# A nanobody interface on bacterial ribosomal protein uL29

Arginine and lysine pose a double problem for a binder: their charged tips need polar partners or water, while their long stems offer nonpolar surface. Both are abundant at this largely helical site on uL29, a protein of the bacterial large ribosomal subunit.

Target sequence: MTVKVLEIKDIDKKEIQQRLIEAEEELANLQFQLASHQLDNTAKVRIARRDVAKLRTVLHEIELGIRKPGTKTVPGTKEA

Starting nanobody: QVKLEESGGGLVQAGGSLRLSCAASGSVSILALVGWFRQAPGKEREFVADIILVDGVTYYADSVKGRFTIYRDNYKNTVYLQMNSLKPEDTAVYYCNADNAYSDDEYWGQGTQVTVSS

In silico complex, binder last:
Amino acid sequence: MTVKVLEIKDIDKKEIQQRLIEAEEELANLQFQLASHQLDNTAKVRIARRDVAKLRTVLHEIELGIRKPGTKTVPGTKEA
Amino acid sequence: QVKLEESGGGLVQAGGSLRLSCAASGSVSILALVGWFRQAPGKEREFVADIILVDGVTYYADSVKGRFTIYRDNYKNTVYLQMNSLKPEDTAVYYCNADNAYSDDEYWGQGTQVTVSS
């Protein structure tokens, strides 16, 4: 899953932090699969590394006060 | 636009050390992730190490853990790969790669040759 900064900048800091946790868990799972020769598509690892990097970059900018956090809360997968 | 220029490659004996440099120029403030890949003759390009620029968090391929260290210089737009305890199987062309924080763009250097003799 590719995470774009445009989407990240519109959500609040707590949601960015949650997305980062999820991205790091996905990266760890993919790295394990790669090390155990279970991963067919190594591009997934690279995408996951990029996603983590983007989330950390935006979060760091908010922590430094050079980026104003968004106000949106991202709903779950069910939207009525 | 971002330009990446590698340097520091060369010939070294097994057990030796080299430090590669990746100097970034242009719109460098847009970079989120800088890393190194390598490609030996007849083999696919493989990941070596990368570093998240904003907080310095690194990740290494299992084949280089404990021997290679990636780090950045706060005074220059330069990322380094310190390669210790080099083995003949580390022989490859090493490529610097950088990812844009705000788009799907990525940037590659031209590569620098590392040759490790026994």

All structures were predicted, and every outcome was computed from them rather than measured. Each variant was built on and compared with the reference, the best design at that point. Mutations are always in the binder, and numbering is sequential along each chain, not by an antibody scheme.

## CDR loops along the basic helix

V54->Y in CDR2 with S103->N in CDR3 was predicted to be deleterious. Binder V54 had packed against target R56, T57 and H60, and S103 had formed a backbone hydrogen bond with target K54. The variant could not be placed reliably, so crowding by tyrosine is only a possible explanation.

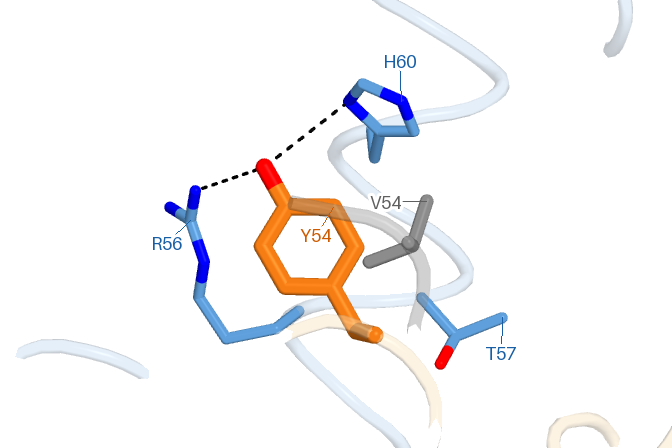
V54->Y beside target R56, T57 and H60, with the old side chain in gray, the new one in orange and target residues in blue. Each close-up shows one of several predicted models, with close polar atoms joined by dashes; some don't hold up in repeat predictions, and the text doesn't count them.

Combining L33->D in CDR1 with Y59->E in CDR2 was predicted to be deleterious. The leucine had rested on target R49, R50 and A53, and the tyrosine on Q31 and R49. No dependable complex emerged, suggesting that charge complementarity could not replace both packing side chains.

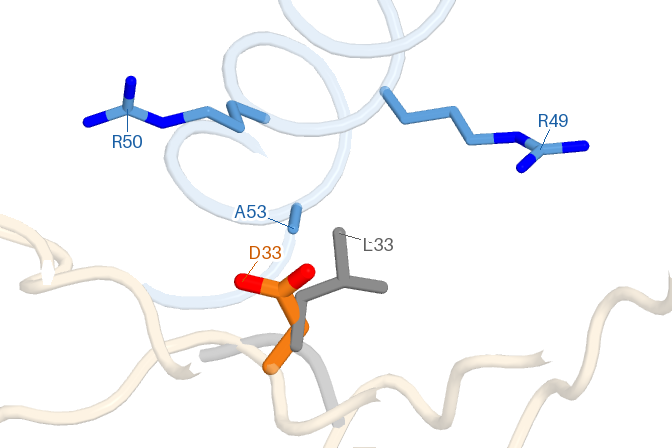
L33->D beside target R49, R50 and A53.

For L33->G with N97->R in CDR3, the prediction was deleterious. Glycine removed the leucine's side chain, and arginine added positive charge at a position that had grazed target R46. Lost packing or repulsion may have contributed, but the binding mode was uncertain.

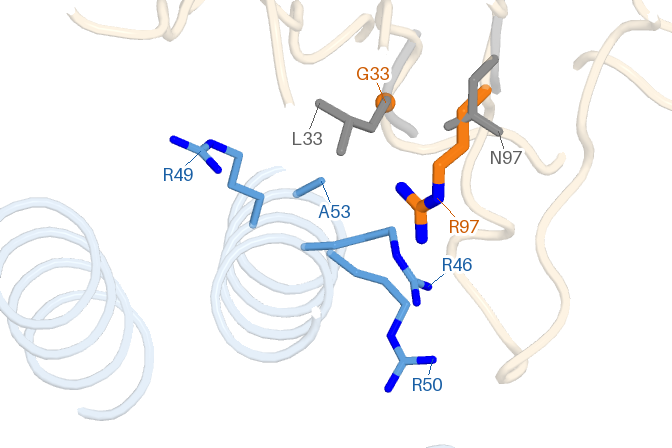
L33->G and N97->R with target R46, R49, R50 and A53.

L33->D paired with D99->G in CDR3 was predicted to be neutral, and the reference was kept. Binder D99 gave up its salt bridges to target R46 and R50, while D33 formed one to R50 and still packed against R50 and A53. One carboxylate may have stood in for the other.

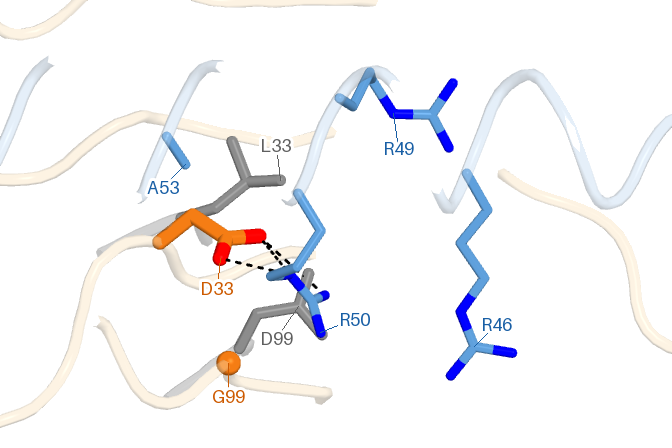
L33->D and D99->G with target R46, R49, R50 and A53.

The mutations I52->F in CDR2 and Y102->L in CDR3 were together predicted to be deleterious. Binder I52 had packed on target A53 and R56, while Y102 had contacted target V5 and hydrogen-bonded to E61. With no trustworthy pose, neither mutation could be singled out.

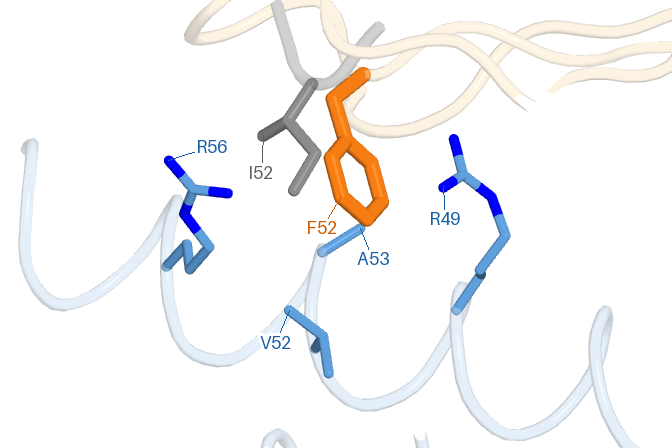
I52->F beside target R49, V52, A53 and R56.

## The helix end and adjoining loop

I30->G in CDR1 with Y102->D was predicted to be beneficial, and this variant became the reference. Binder I30 had made no stable contact, whereas G30 formed a backbone hydrogen bond to target E61, perhaps helped by glycine's flexibility. D102 exchanged the tyrosine's contacts for a salt bridge to target R67, though it lay near the like charge of E61. The two contributions were not separated.

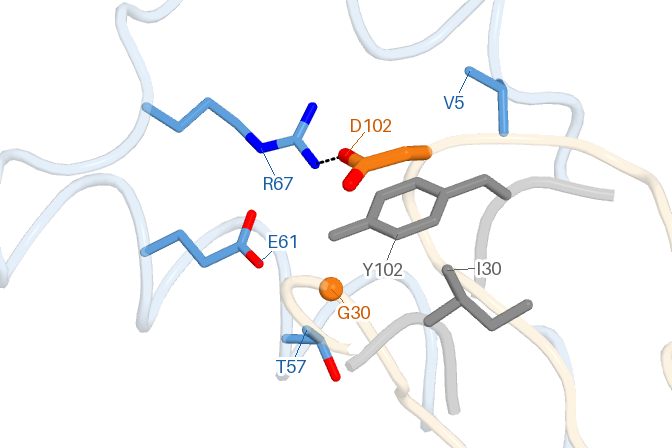
Y102->D and I30->G with target V5, T57, E61 and R67.

## The surface around target R49 and R50

A neutral outcome was predicted for L33->V with Y59->F. Valine kept the contact with target R50 but no longer reached A53. Phenylalanine retained the tyrosine's packing, by then on target V45 and R49, and added L34. The hydroxyl appeared dispensable, but neither mutation was retained.

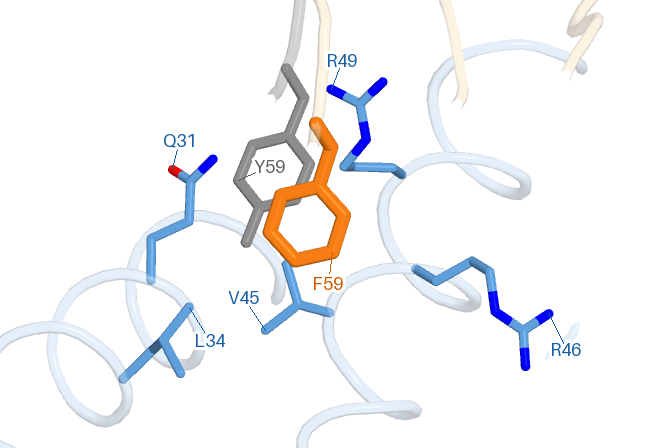
Y59->F beside target Q31, L34, V45, R46 and R49.

L33->S with I52->L was predicted to be neutral and was not adopted. Serine lost target A53 but hydrogen-bonded to R50, while L52 kept A53 and lost R49. Binder D50 also switched its salt bridge from target R49 to R50, so new polar contacts may have offset the reduced packing.

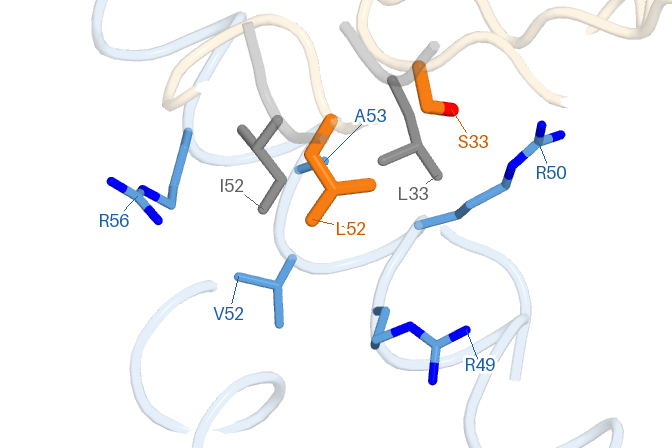
L33->S and I52->L with target R49, R50, V52, A53 and R56.

Introducing D50->W in CDR2 and D104->N in CDR3 was predicted to be deleterious. Tryptophan packed on target R49 and R50 but could not maintain the salt bridge to R49. Asparagine lost the salt bridge to target K54 and the contacts with K4 and V5, only brushing T2 and R50. Removing two acids opposite a basic surface was a plausible cause.

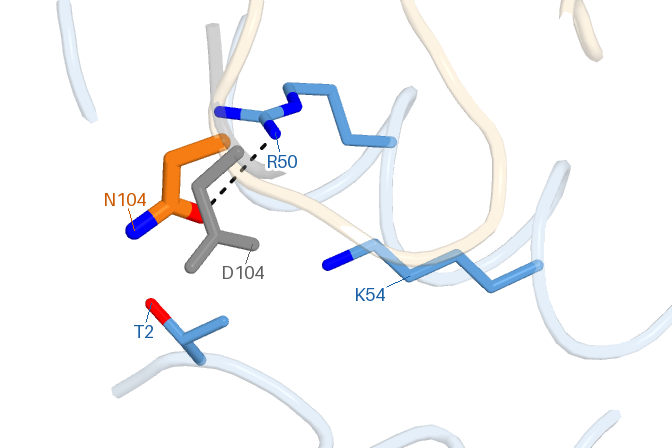
D104->N with target T2, R50 and K54, the old binder superimposed on the new pose.

L33->Y with D50->V was predicted to be strongly deleterious. The pair put a bulky ring where leucine had met target R50 and A53, and removed the acid paired with R49. No credible pose was obtained, leaving both crowding and charge loss as candidates.

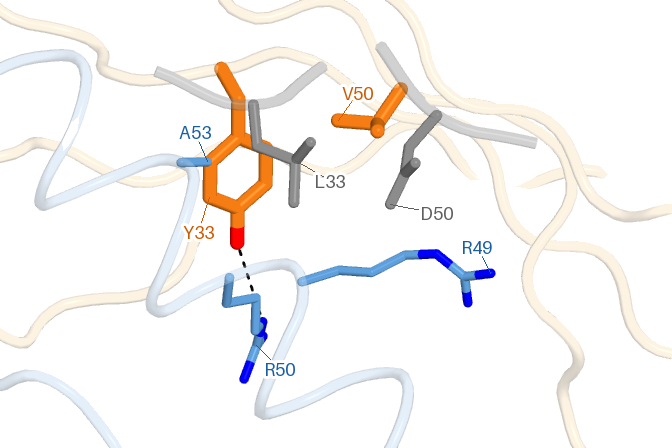
L33->Y and D50->V with target R49, R50 and A53.

The CDR2 pair I51->F and Y59->W was predicted to be neutral, leaving the reference unchanged. Binder I51 had only skimmed target R49, and F51 made no lasting contact. Tryptophan stayed on R49 and traded target V45 for L27, so a larger ring was accommodated without evident gain.

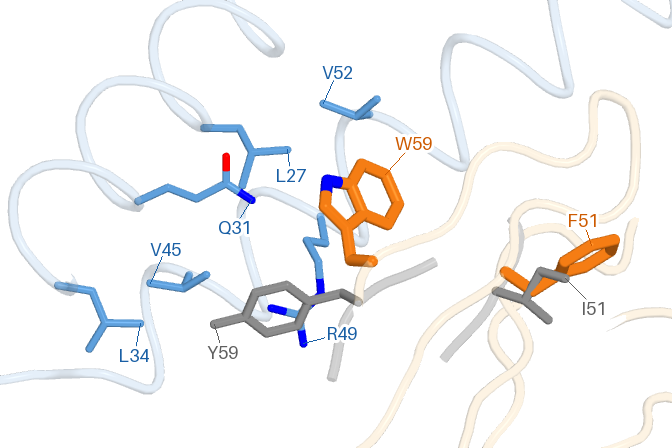
Y59->W and I51->F with target L27, Q31, L34, V45, R49 and V52.

Y59->M with D102->L was predicted to be beneficial, and both were carried forward. Methionine kept the packing on target R49 but not V45. Leucine packed against target R67 in place of the salt bridge and removed the negative charge near E61. Relief of that repulsion may have helped, although neither mutation was tested alone. Leucine at 102 had fared differently alongside I52->F, indicating that context mattered.

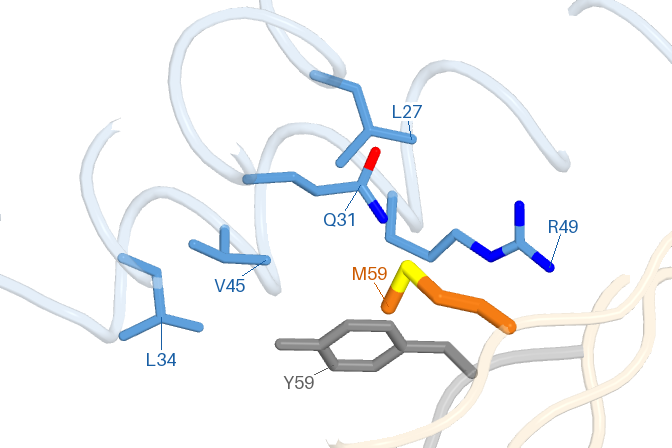
Y59->M beside target L27, Q31, L34, V45 and R49.

The prediction for L33->M with the reversion M59->Y was deleterious. M33 contacted target R50 and A53 but not R49, which leucine reached in this reference. Tyrosine regained target V45, yet packing was lost between binder D50 and target R49 and between binder V54 and target T57. The loops may have sat less closely on the helix.

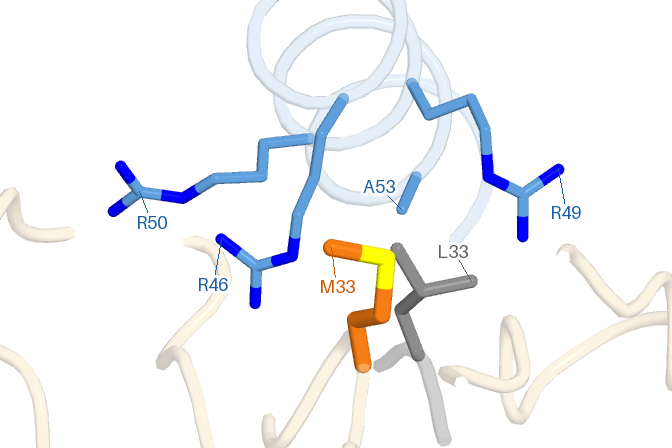
L33->M beside target R46, R49, R50 and A53.

## The face around target A53 and R56

Together, V57->D in CDR2 and D104->E were predicted to be beneficial, giving a new reference. D57 preserved the valine's backbone hydrogen bond to target R49 and added salt bridges to R49 and R56. E104 lost the aspartate's salt bridge to target K54 and backbone hydrogen bond to R50, while binder L102 gained packing on target I8 and V58. An acid between two arginines offers an attractive explanation, but its effect was not isolated.

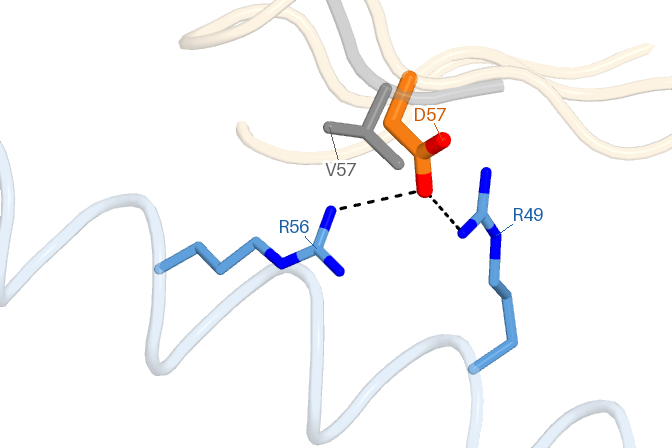
V57->D with target R49 and R56.

A32->D in CDR1 with M59->Y was predicted to be strongly deleterious. D32 kept the alanine's contacts with target A53 and T57 and hydrogen-bonded to the K54 backbone, while tyrosine again added V45. However, binder I52 lost target R56, and L102 lost I8 and V58. Pressing a carboxylate against the helix without a salt bridge may have been costly.

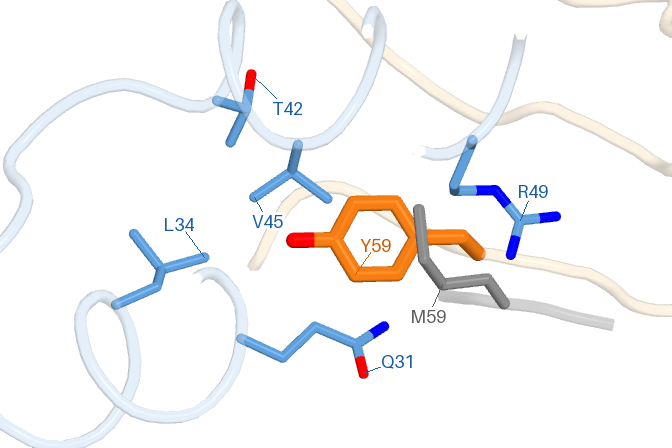
M59->Y beside target Q31, L34, T42, V45 and R49.

For I52->H with E106->D in CDR3, a strongly deleterious effect was predicted. Histidine kept target A53 and R56 but lost R49, and the salt bridge from binder D57 to target R56 disappeared. Either acid at 106 made only marginal contact with target R50, which suggests that the polar ring disturbed CDR2.

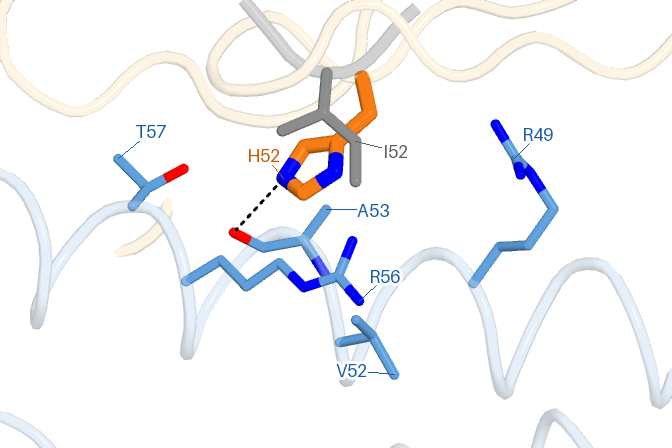
I52->H beside target R49, V52, A53, R56 and T57.

L33->D combined with V54->T was predicted to be strongly deleterious. D33 formed a salt bridge to target R50 but gave up the leucine's packing on R50 and A53. Threonine retained target R56 and T57 but lost H60, and neighboring packing also thinned. Since D33 had been tolerated alongside G99, its cost may depend on the surrounding residues.

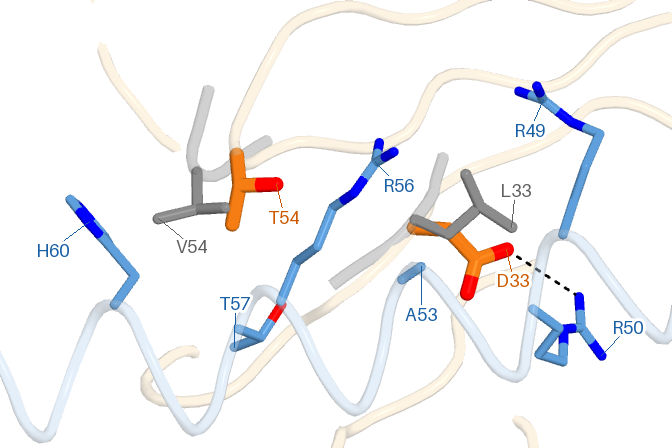
V54->T and L33->D with target R49, R50, A53, R56, T57 and H60.

Replacing two CDR3 acids, D99->Q and E104->M, was predicted to be strongly deleterious. Binder D99 had packed against target R50 and formed a salt bridge with it, whereas E104 had scarcely reached it. The variant had no reliable pose. Losing the carboxylate near R50 may have mattered, as the earlier neutral D99->G variant had supplied a replacement at 33.

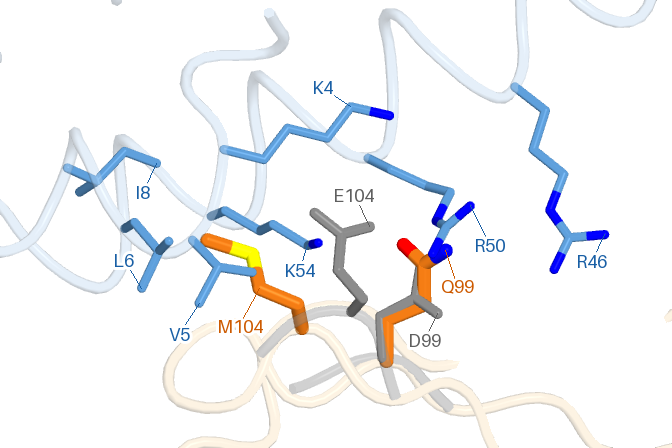
E104->M and D99->Q with target K4, V5, L6, I8, R46, R50 and K54, the variant superimposed on the earlier design's pose.

## What the target wants from a binder

The best design carried I30->G, V57->D, Y59->M, Y102->L and D104->E. It was predicted to be far better than the start, with moderate confidence in the modelled interface.

Final nanobody: QVKLEESGGGLVQAGGSLRLSCAASGSVSGLALVGWFRQAPGKEREFVADIILVDGDTMYADSVKGRFTIYRDNYKNTVYLQMNSLKPEDTAVYYCNADNALSEDEYWGQGTQVTVSS

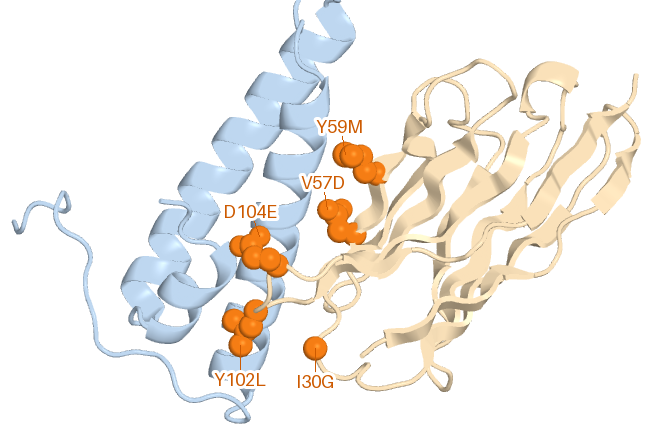
The final complex, with the target in pale blue, the binder in pale orange and side chains that differ from the start as orange spheres.

The predictions favor acids that meet the target's arginines: binder D50 with R49, D55 with R56, D57 with both, and D99 with R50. They also favor compact nonpolar side chains at binder A32, L33, I52 and V54, covering target A53, T57 and the neighboring arginines. The preferred design placed binder M59 on target R49 and L102 against target I8, K9, V58 and R67, with flexible glycine at binder position 30.

The predictions argue against removing the acids at binder positions 50 or 99 without replacement, adding positive charge near target R46, placing rings at 33, 52 or 54, or putting an acid at 32. Because mutations came in pairs, these preferences remain inferences. Overall, they favor pairing the target's charges while preserving close nonpolar packing along the helix.